# Shaping a nanobody interface against a DUF5615 protein

The target was a DUF5615 domain-containing protein from Geodermatophilaceae, and the binder was a nanobody, numbered sequentially along its chain. Every structure and binding effect described here was computed, not measured.

Target sequence: MKLLLDEMIGPRVAQELRSRGFDAIAVAERADFRAVPDDAVLDLARVDGRVVVTVNVGDFVRLHQRSLTEGRQHSGIVMVTGQAFPQNRGFIGALVTALTAAAETSSLPGPGEIVYLRSASD

Starting nanobody: EVQLVESGGGLVQPGGSLRLSCTASGMTGPILLMGWYRQAPGNQRELAATIYVNGYAKYADSVKGRFTISRDKNTVYLQMNSLKPEDTAVYYCHLLISIRGGPSPDYWGQGTQVTVSS

Predicted structure:
């Protein structure tokens, strides 16, 4: 399972996922990915076979809807809502735990699918 | 073997133009982005322009409005207009074909000198 974390998630989440053996990269970890529009991020992920993990639910829902009308299928999107994952001191730990659990239970999205990430109930 | 062949550098007067090109071959995966970095003596290599797989182009603030990046399949071009002495640098072609959770899959050309001088 290969993940691309959007700009707002930060590199620490990707680093923790990699320490657990996952192929995860954050947009924030590369200067050439910073400040790139969300549609370009989704296409980079698609071409590299990566599931996008995003807190920017609204924009990625619109991009998902556009992919349906244009016939250009993405490699999957994980939606991280502020309701399920408030951006507090526990955000990184909660997100890493939930993504790990989803990967281990085969609950991450396949091609063209979106999934709203569930908290692992702490 | 991945190879990047650059051309188009040279000496030009201030206000002049140059067009750089770089052709990539030997890739084992799809091109995610291609671009140009530049390095003046004593400085670190810095981004000039990048073009992404979907056609989006990103520019350093110092070159916006004067440089235009474009791509045709495996060849990236940098049209440099209104050149200034501070644009003097070695320009390196950059290619990214995969993002992996290990050693970076970045590829670099040998560099081409651009000199803007009276």
């Amino acid at each position: 399972m290969k993940l691309l974390l959007d700009e707002m998630i930060g590199p620490r989440v990707a680093q923790e996922l990699r320490s657990r053996g996952f192929d995860a990269i954050a947009v924030a970890e590369r200067a050439d990915f910073r400040a790139v529009p969300d549609d370009a991020v989704l296409d980079l992920a698609r071409v590299d076979g990566r599931v996008v993990v995003t807190v920017n639910v609204g924009d990625f829902v619109r991009l998902h809807q556009r992919s349906l009308t244009e016939g250009r299928q993405h490699s999957g999107i994980v939606m991280v809502t502020g309701q399920a994952f408030p951006q507090n001191r526990g955000f990184i730990g909660a997100l890493v735990t939930a993504l790990t659990a989803a990967a281990e239970t085969s609950s991450l999205p396949g091609p063209g699918e979106i999934v709203y990430l569930r908290s692992a109930s702490d | 073997e991945v190879q990047l062949v650059e051309s188009g550098g040279g000496l030009v007067q201030p206000g002049g133009s140059l067009r750089l090109s770089c052709t990539a071959s030997g890739m084992t995966g799809p091109i995610l982005l291609m671009g140009w970095y530049r390095q003046a003596p004593g400085n670190q290599r810095e981004l000039a322009a990048t073009i992404y797989v979907n056609g989006y182009a990103k520019y350093a603030d110092s070159v916006k409005g004067r440089f235009t990046i474009s791509r045709d399949k495996n060849t990236v071009y940098l049209q440099m207009n209104s050149l200034k002495p501070e644009d003097t640098a070695v320009y390196y072609c950059h290619l990214l074909i995969s993002i992996r959770g290990g050693p970076s899959p970045d590829y670099w050309g040998q560099g081409t000198q651009v000199t803007v001088s009276s």

The nanobody sat across a target loop running from R30 to P37, a helix carrying L44, V47 and D48, and a strand carrying I25. CDR1 touched both loop and helix, CDR2 lay between them, and CDR3 reached from the target's R30 over I25 to D48. Each mutant was built on the best design so far, called the reference, and compared with it. Edits always name binder residues.

## Around the rim of the site

The first mutant combined N54Y and S104Y. In CDR2, N54 had rested against the target's A40 and D43, while S104 in CDR3 had only grazed the target's R30. Computed against the reference, the outcome was negative for binding. Y54 lay on the target's D43 and V47, and Y104 covered its I25 and F33 and hydrogen-bonded to D48 and R50. These new contacts do not explain the loss, and neither edit could be blamed alone.

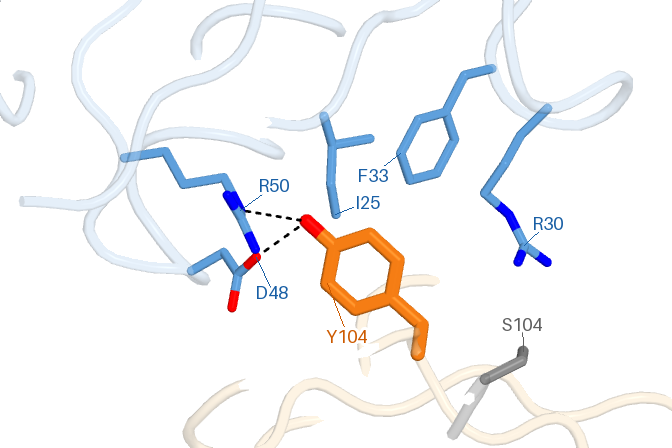
S104Y near the target's I25, R30, F33, D48 and R50, with the old side chain gray, the new one orange and target residues blue. Here and below, any dashes link polar atoms that lie close in one sampled model; only those that persist from model to model count as bonds in the text.

L32M changed a CDR1 leucine that lay against the target's helix at V47 and D48. It is worth a look because it severely impaired predicted binding. No pose could be modelled with confidence. Methionine is also hydrophobic, so leucine's shorter, branched shape may have been what mattered.

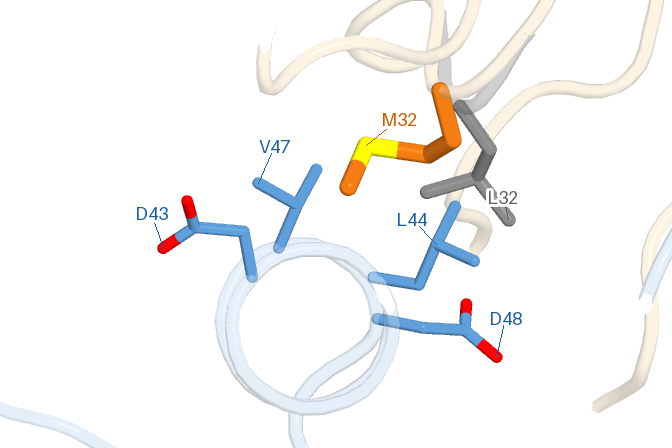
L32M laid onto the earlier design's pose, beside the target's D43, L44, V47 and D48.

N54Y was next paired with Y56G, replacing CDR2 residues that touched the target's A40 and D43, and its V36 and P37, respectively. With both applied, binding was predicted to be reduced. The nanobody adopted a different pose, with Y54 on the target's I25, F33 and L44 and hydrogen-bonded to D48. G56 held no lasting contact. Losing the ring at 56, adding one at 54, or both may have unseated the loop.

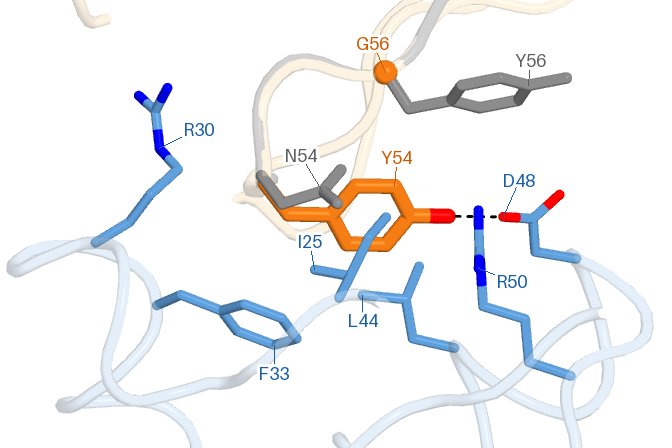
N54Y and Y56G, with the old binder laid onto the new pose, near the target's I25, R30, F33, L44, D48 and R50.

R100Y replaced a CDR3 arginine that only brushed the target's I25 and R50. For predicted binding, the edit was neutral, and it was not kept. The tyrosine found no stable partner, suggesting that this position lay outside the working interface.

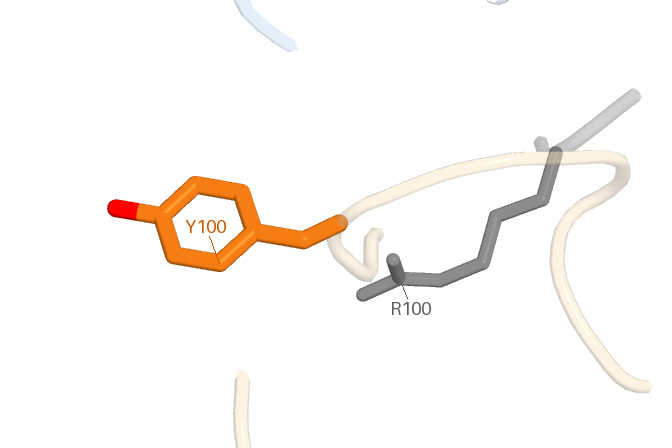
R100Y, with the old binder laid onto the new pose and no target residue close enough to draw.

## Along the target's loop and helix

K58G removed a CDR2 lysine that hydrogen-bonded to the target's backbone at A31 and R34. In short, the prediction was much worse, and no reliable pose emerged. Lysine's amino group can donate hydrogen bonds to exposed loop carbonyls, so it probably served as an anchor. Glycine may also have loosened the nanobody's own backbone.

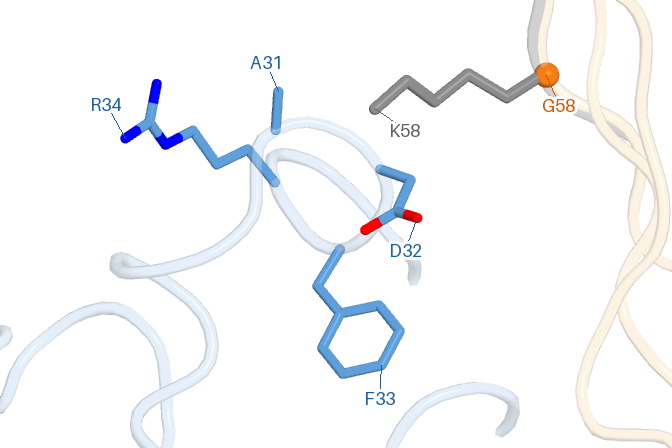
K58G laid onto the earlier design's pose, beside the target's A31, D32, F33 and R34.

L96F altered a CDR3 leucine that packed against the target's R30 and F33. As a result, predicted affinity increased, and this mutant became the reference. F96 kept the same partners, while the binder's L32 gained contact with the target's L44. A flat aromatic ring probably fitted better against the arginine and phenylalanine than leucine had.

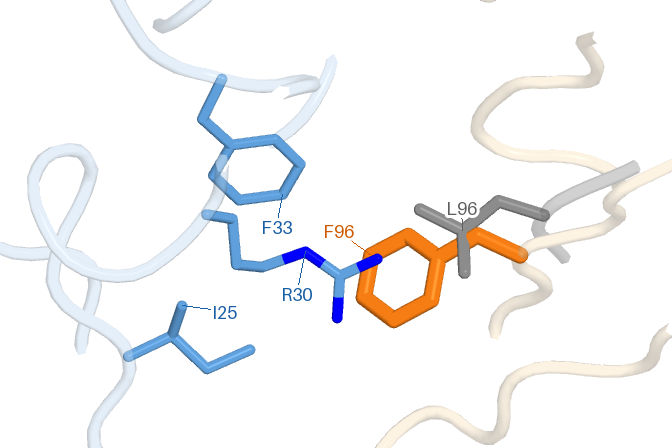
L96F beside the target's I25, R30 and F33.

N54G stripped away the side chain resting on the target's A40 and D43. Computed against the new reference, the outcome was flat for binding, and N54 stayed. Glycine scarcely reached the target's D43, so the asparagine's contacts apparently contributed little.

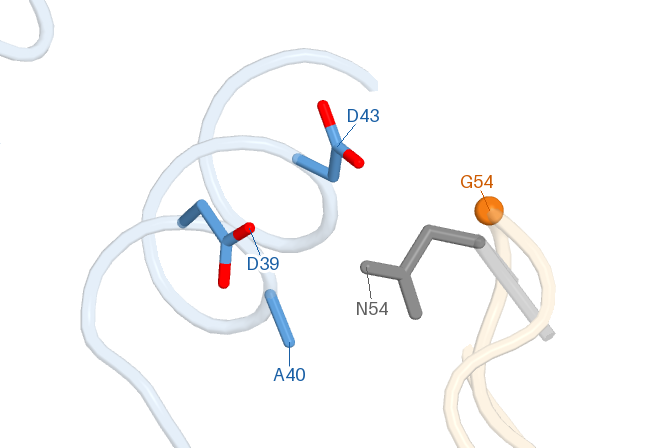
N54G beside the target's D39, A40 and D43.

L33R put a positive charge where a CDR1 leucine had touched the target's D32 and F33. The instructive result was a steep fall in predicted binding, with no trustworthy pose. Although the target's aspartate offered an opposite charge, arginine was perhaps too long for the space.

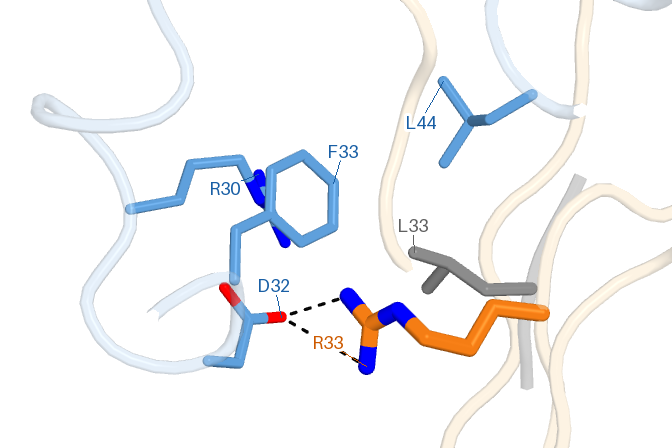
L33R near the target's R30, D32, F33 and L44.

F96R exchanged the ring lying on the target's R30 and F33 for arginine. With it applied, modelled binding was greatly reduced. R96 formed a salt bridge with the target's D32 but also came close to the like charge of R30, and the binder's L33 lost its hold on the target. The salt bridge, and a new backbone hydrogen bond from the binder's I99 to the target's K2, seemingly could not offset the repulsion and lost packing.

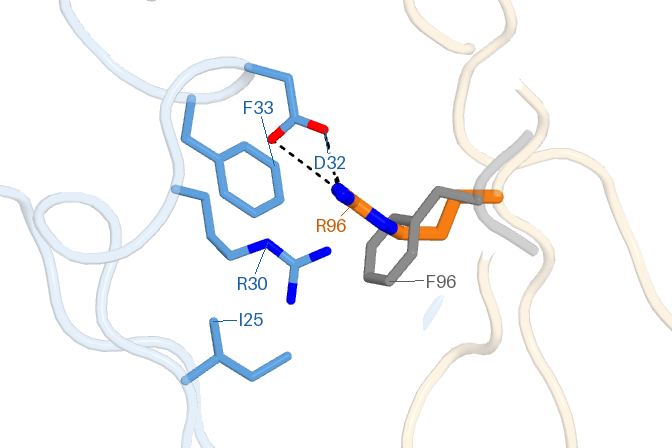
F96R beside the target's I25, R30, D32 and F33.

Another mutant joined L32N to F96R. L32 had been touching the target's L44, V47 and D48, and F96 its R30 and F33. For predicted binding, the pair was strongly detrimental, leaving no dependable pose. Asparagine is a poor chemical match for a hydrophobic helix face, but F96R had been very costly alone, so the effect of L32N remained unknown.

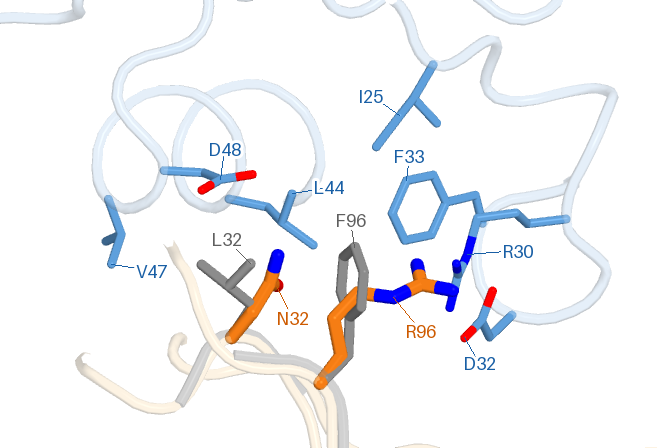
L32N and F96R laid onto the earlier design's pose, near the target's I25, R30, D32, F33, L44, V47 and D48.

## CDR2 and CDR3 on either side of the helix

S104W enlarged a serine that, in the current reference, hydrogen-bonded to the target's D48. The computed verdict was much worse. Tryptophan kept that bond and spread over the target's L4, I25, F33 and R50, while the binder's Y52 shifted its packing from the target's D32 to L44. The contacts alone do not account for the loss, though the bulky ring may have strained the seating of CDR3.

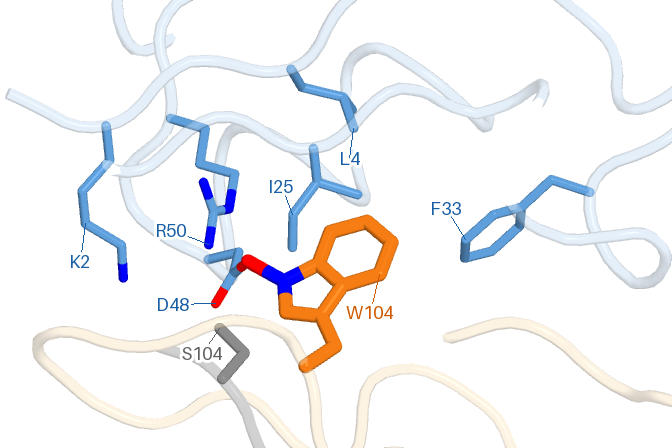
S104W among the target's K2, L4, I25, F33, D48 and R50.

Y52L replaced a CDR2 tyrosine that touched the target's D32 and V36 and hydrogen-bonded to the D32 backbone. As a result, predicted affinity rose, and Y52L joined L96F in the reference. Leucine packed against the target's L44. The binder's T50 now reached the target's D32, and S104 gained a hydrogen bond to the target's R50. A smaller hydrophobic side chain may have let the surfaces settle together, outweighing the lost tyrosine bond.

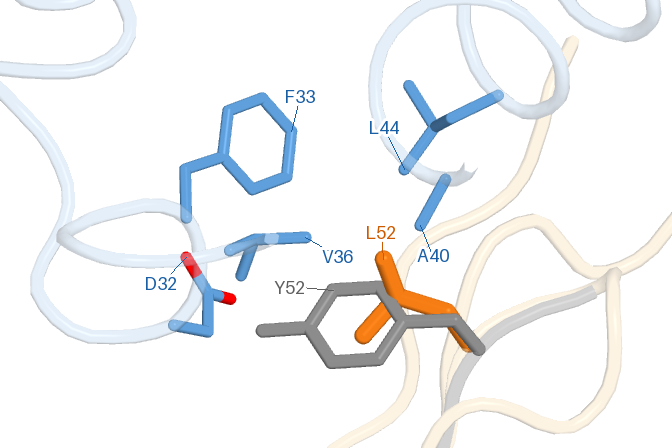
Y52L beside the target's D32, F33, V36, A40 and L44.

Y56R changed the tyrosine covering the target's V36, P37 and A40. Against the reference, the computed outcome was negative for binding. Arginine still touched the target's P37 and made a salt bridge with D39, but the binder's L32, L52 and V53 all lost contact with the target's L44. An exposed salt bridge was probably poor compensation for this hydrophobic packing.

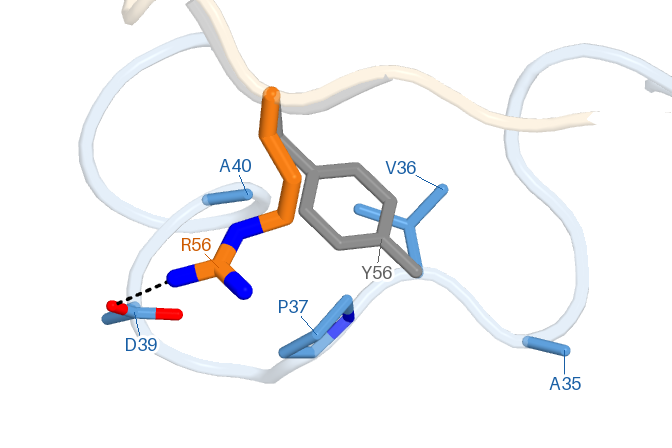
Y56R beside the target's A35, V36, P37, D39 and A40.

S104H replaced the serine now hydrogen-bonded to both D48 and R50 of the target. It deserves a look because it sharply weakened predicted binding. Histidine bonded to the target's D23 and R50 and touched I25. The binder's N54 gained a bond to the target's D43, but its P30 and L32 came away from the target's V47. Every mutant with a ring at 104 had now done worse, suggesting that the position needed a small side chain.

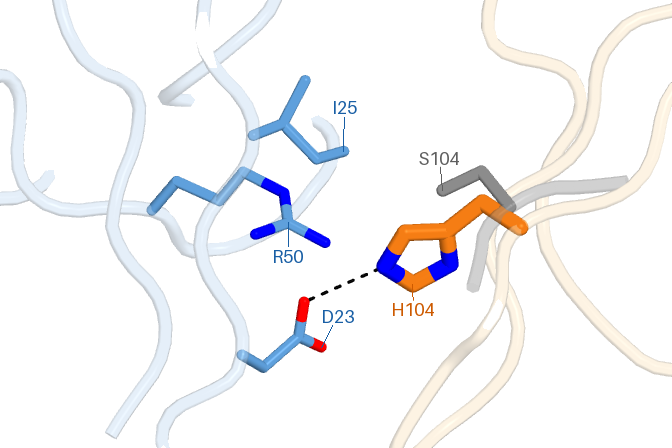
S104H, with the old binder laid onto the new pose, near the target's D23, I25 and R50.

## CDR1 and CDR3 near the target's D32 and F33

L33S came together with P105A. L33 had packed against the target's D32 and F33, whereas P105 in CDR3 had no persistent target contact. With both applied, predicted binding was enhanced, and both entered the reference. S33 hydrogen-bonded to the target's D32, and A105 remained clear of the target. The binder's Y37 reached the target's A31, F96 reached its I25, and the binder's D106 no longer sat near the like charge of D32. Small, polar serine plausibly suited the aspartate, but removing proline may also have relaxed CDR3, so the credit could not be divided.

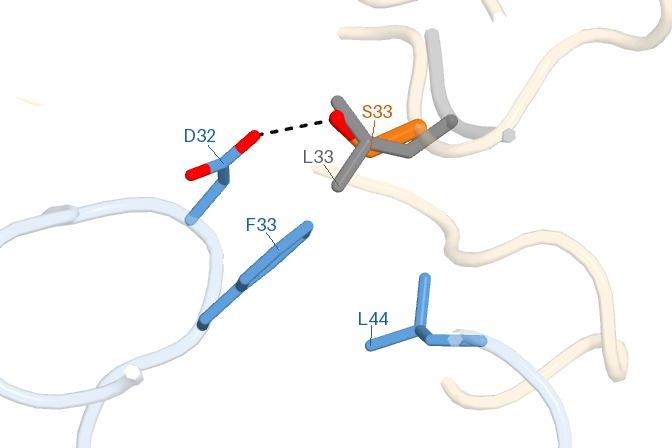
L33S beside the target's D32, F33 and L44.

F96Y added a hydroxyl to the ring that lay on the target's I25, R30 and F33. For modelled binding, it was neutral, so F96 stayed. Tyrosine kept the target's R30 and F33 but not I25, suggesting that the aromatic ring mattered and the hydroxyl added little.

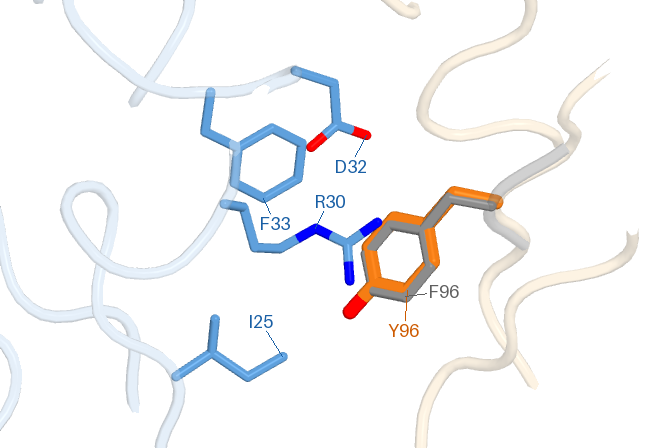
F96Y beside the target's I25, R30, D32 and F33.

## The whole interface

The best design carried L33S, Y52L, L96F and P105A. It was predicted to bind far better than the starting nanobody, and its interface was modelled with confidence.

Final nanobody: EVQLVESGGGLVQPGGSLRLSCTASGMTGPILSMGWYRQAPGNQRELAATILVNGYAKYADSVKGRFTISRDKNTVYLQMNSLKPEDTAVYYCHLFISIRGGPSADYWGQGTQVTVSS

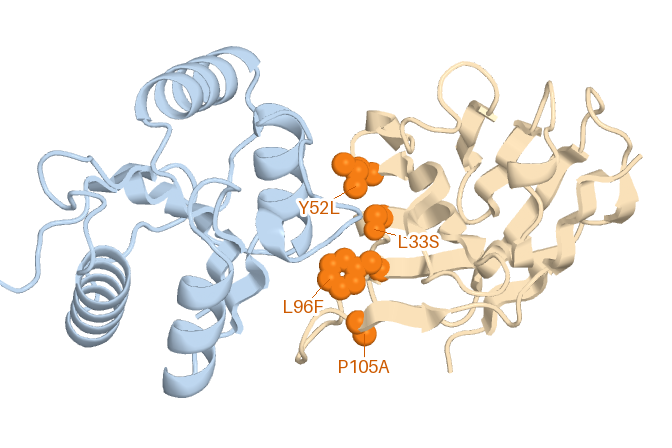
The final complex, with the target pale blue, the binder pale orange and side chains that differ from the start shown as orange spheres.

## What this target wants

The predictions favored hydrophobic packing flanked by well-placed polar anchors. On the binder, that meant phenylalanine or tyrosine at 96 against the target's R30 and F33, leucine at 52 against its F33, V36 and L44, leucine at 32 against V47, and tyrosine at 56 over V36 and P37. The anchors were lysine at 58 for the target's loop backbone and serine at 104 for its D48 and R50. Serine at 33 suited the target's D32, though it was tested only with alanine at 105. The binder's S98 bonded to the target's D48 and its D106 paired with R30, but neither was varied.

Position 54 tolerated glycine and position 100 tolerated tyrosine, without predicted gain. The predictions disfavored arginine at 33, 56 or 96, rings at 104, methionine at 32 and glycine at 58. A new salt bridge or a larger footprint was no guarantee of better predicted binding, especially when existing packing was disturbed.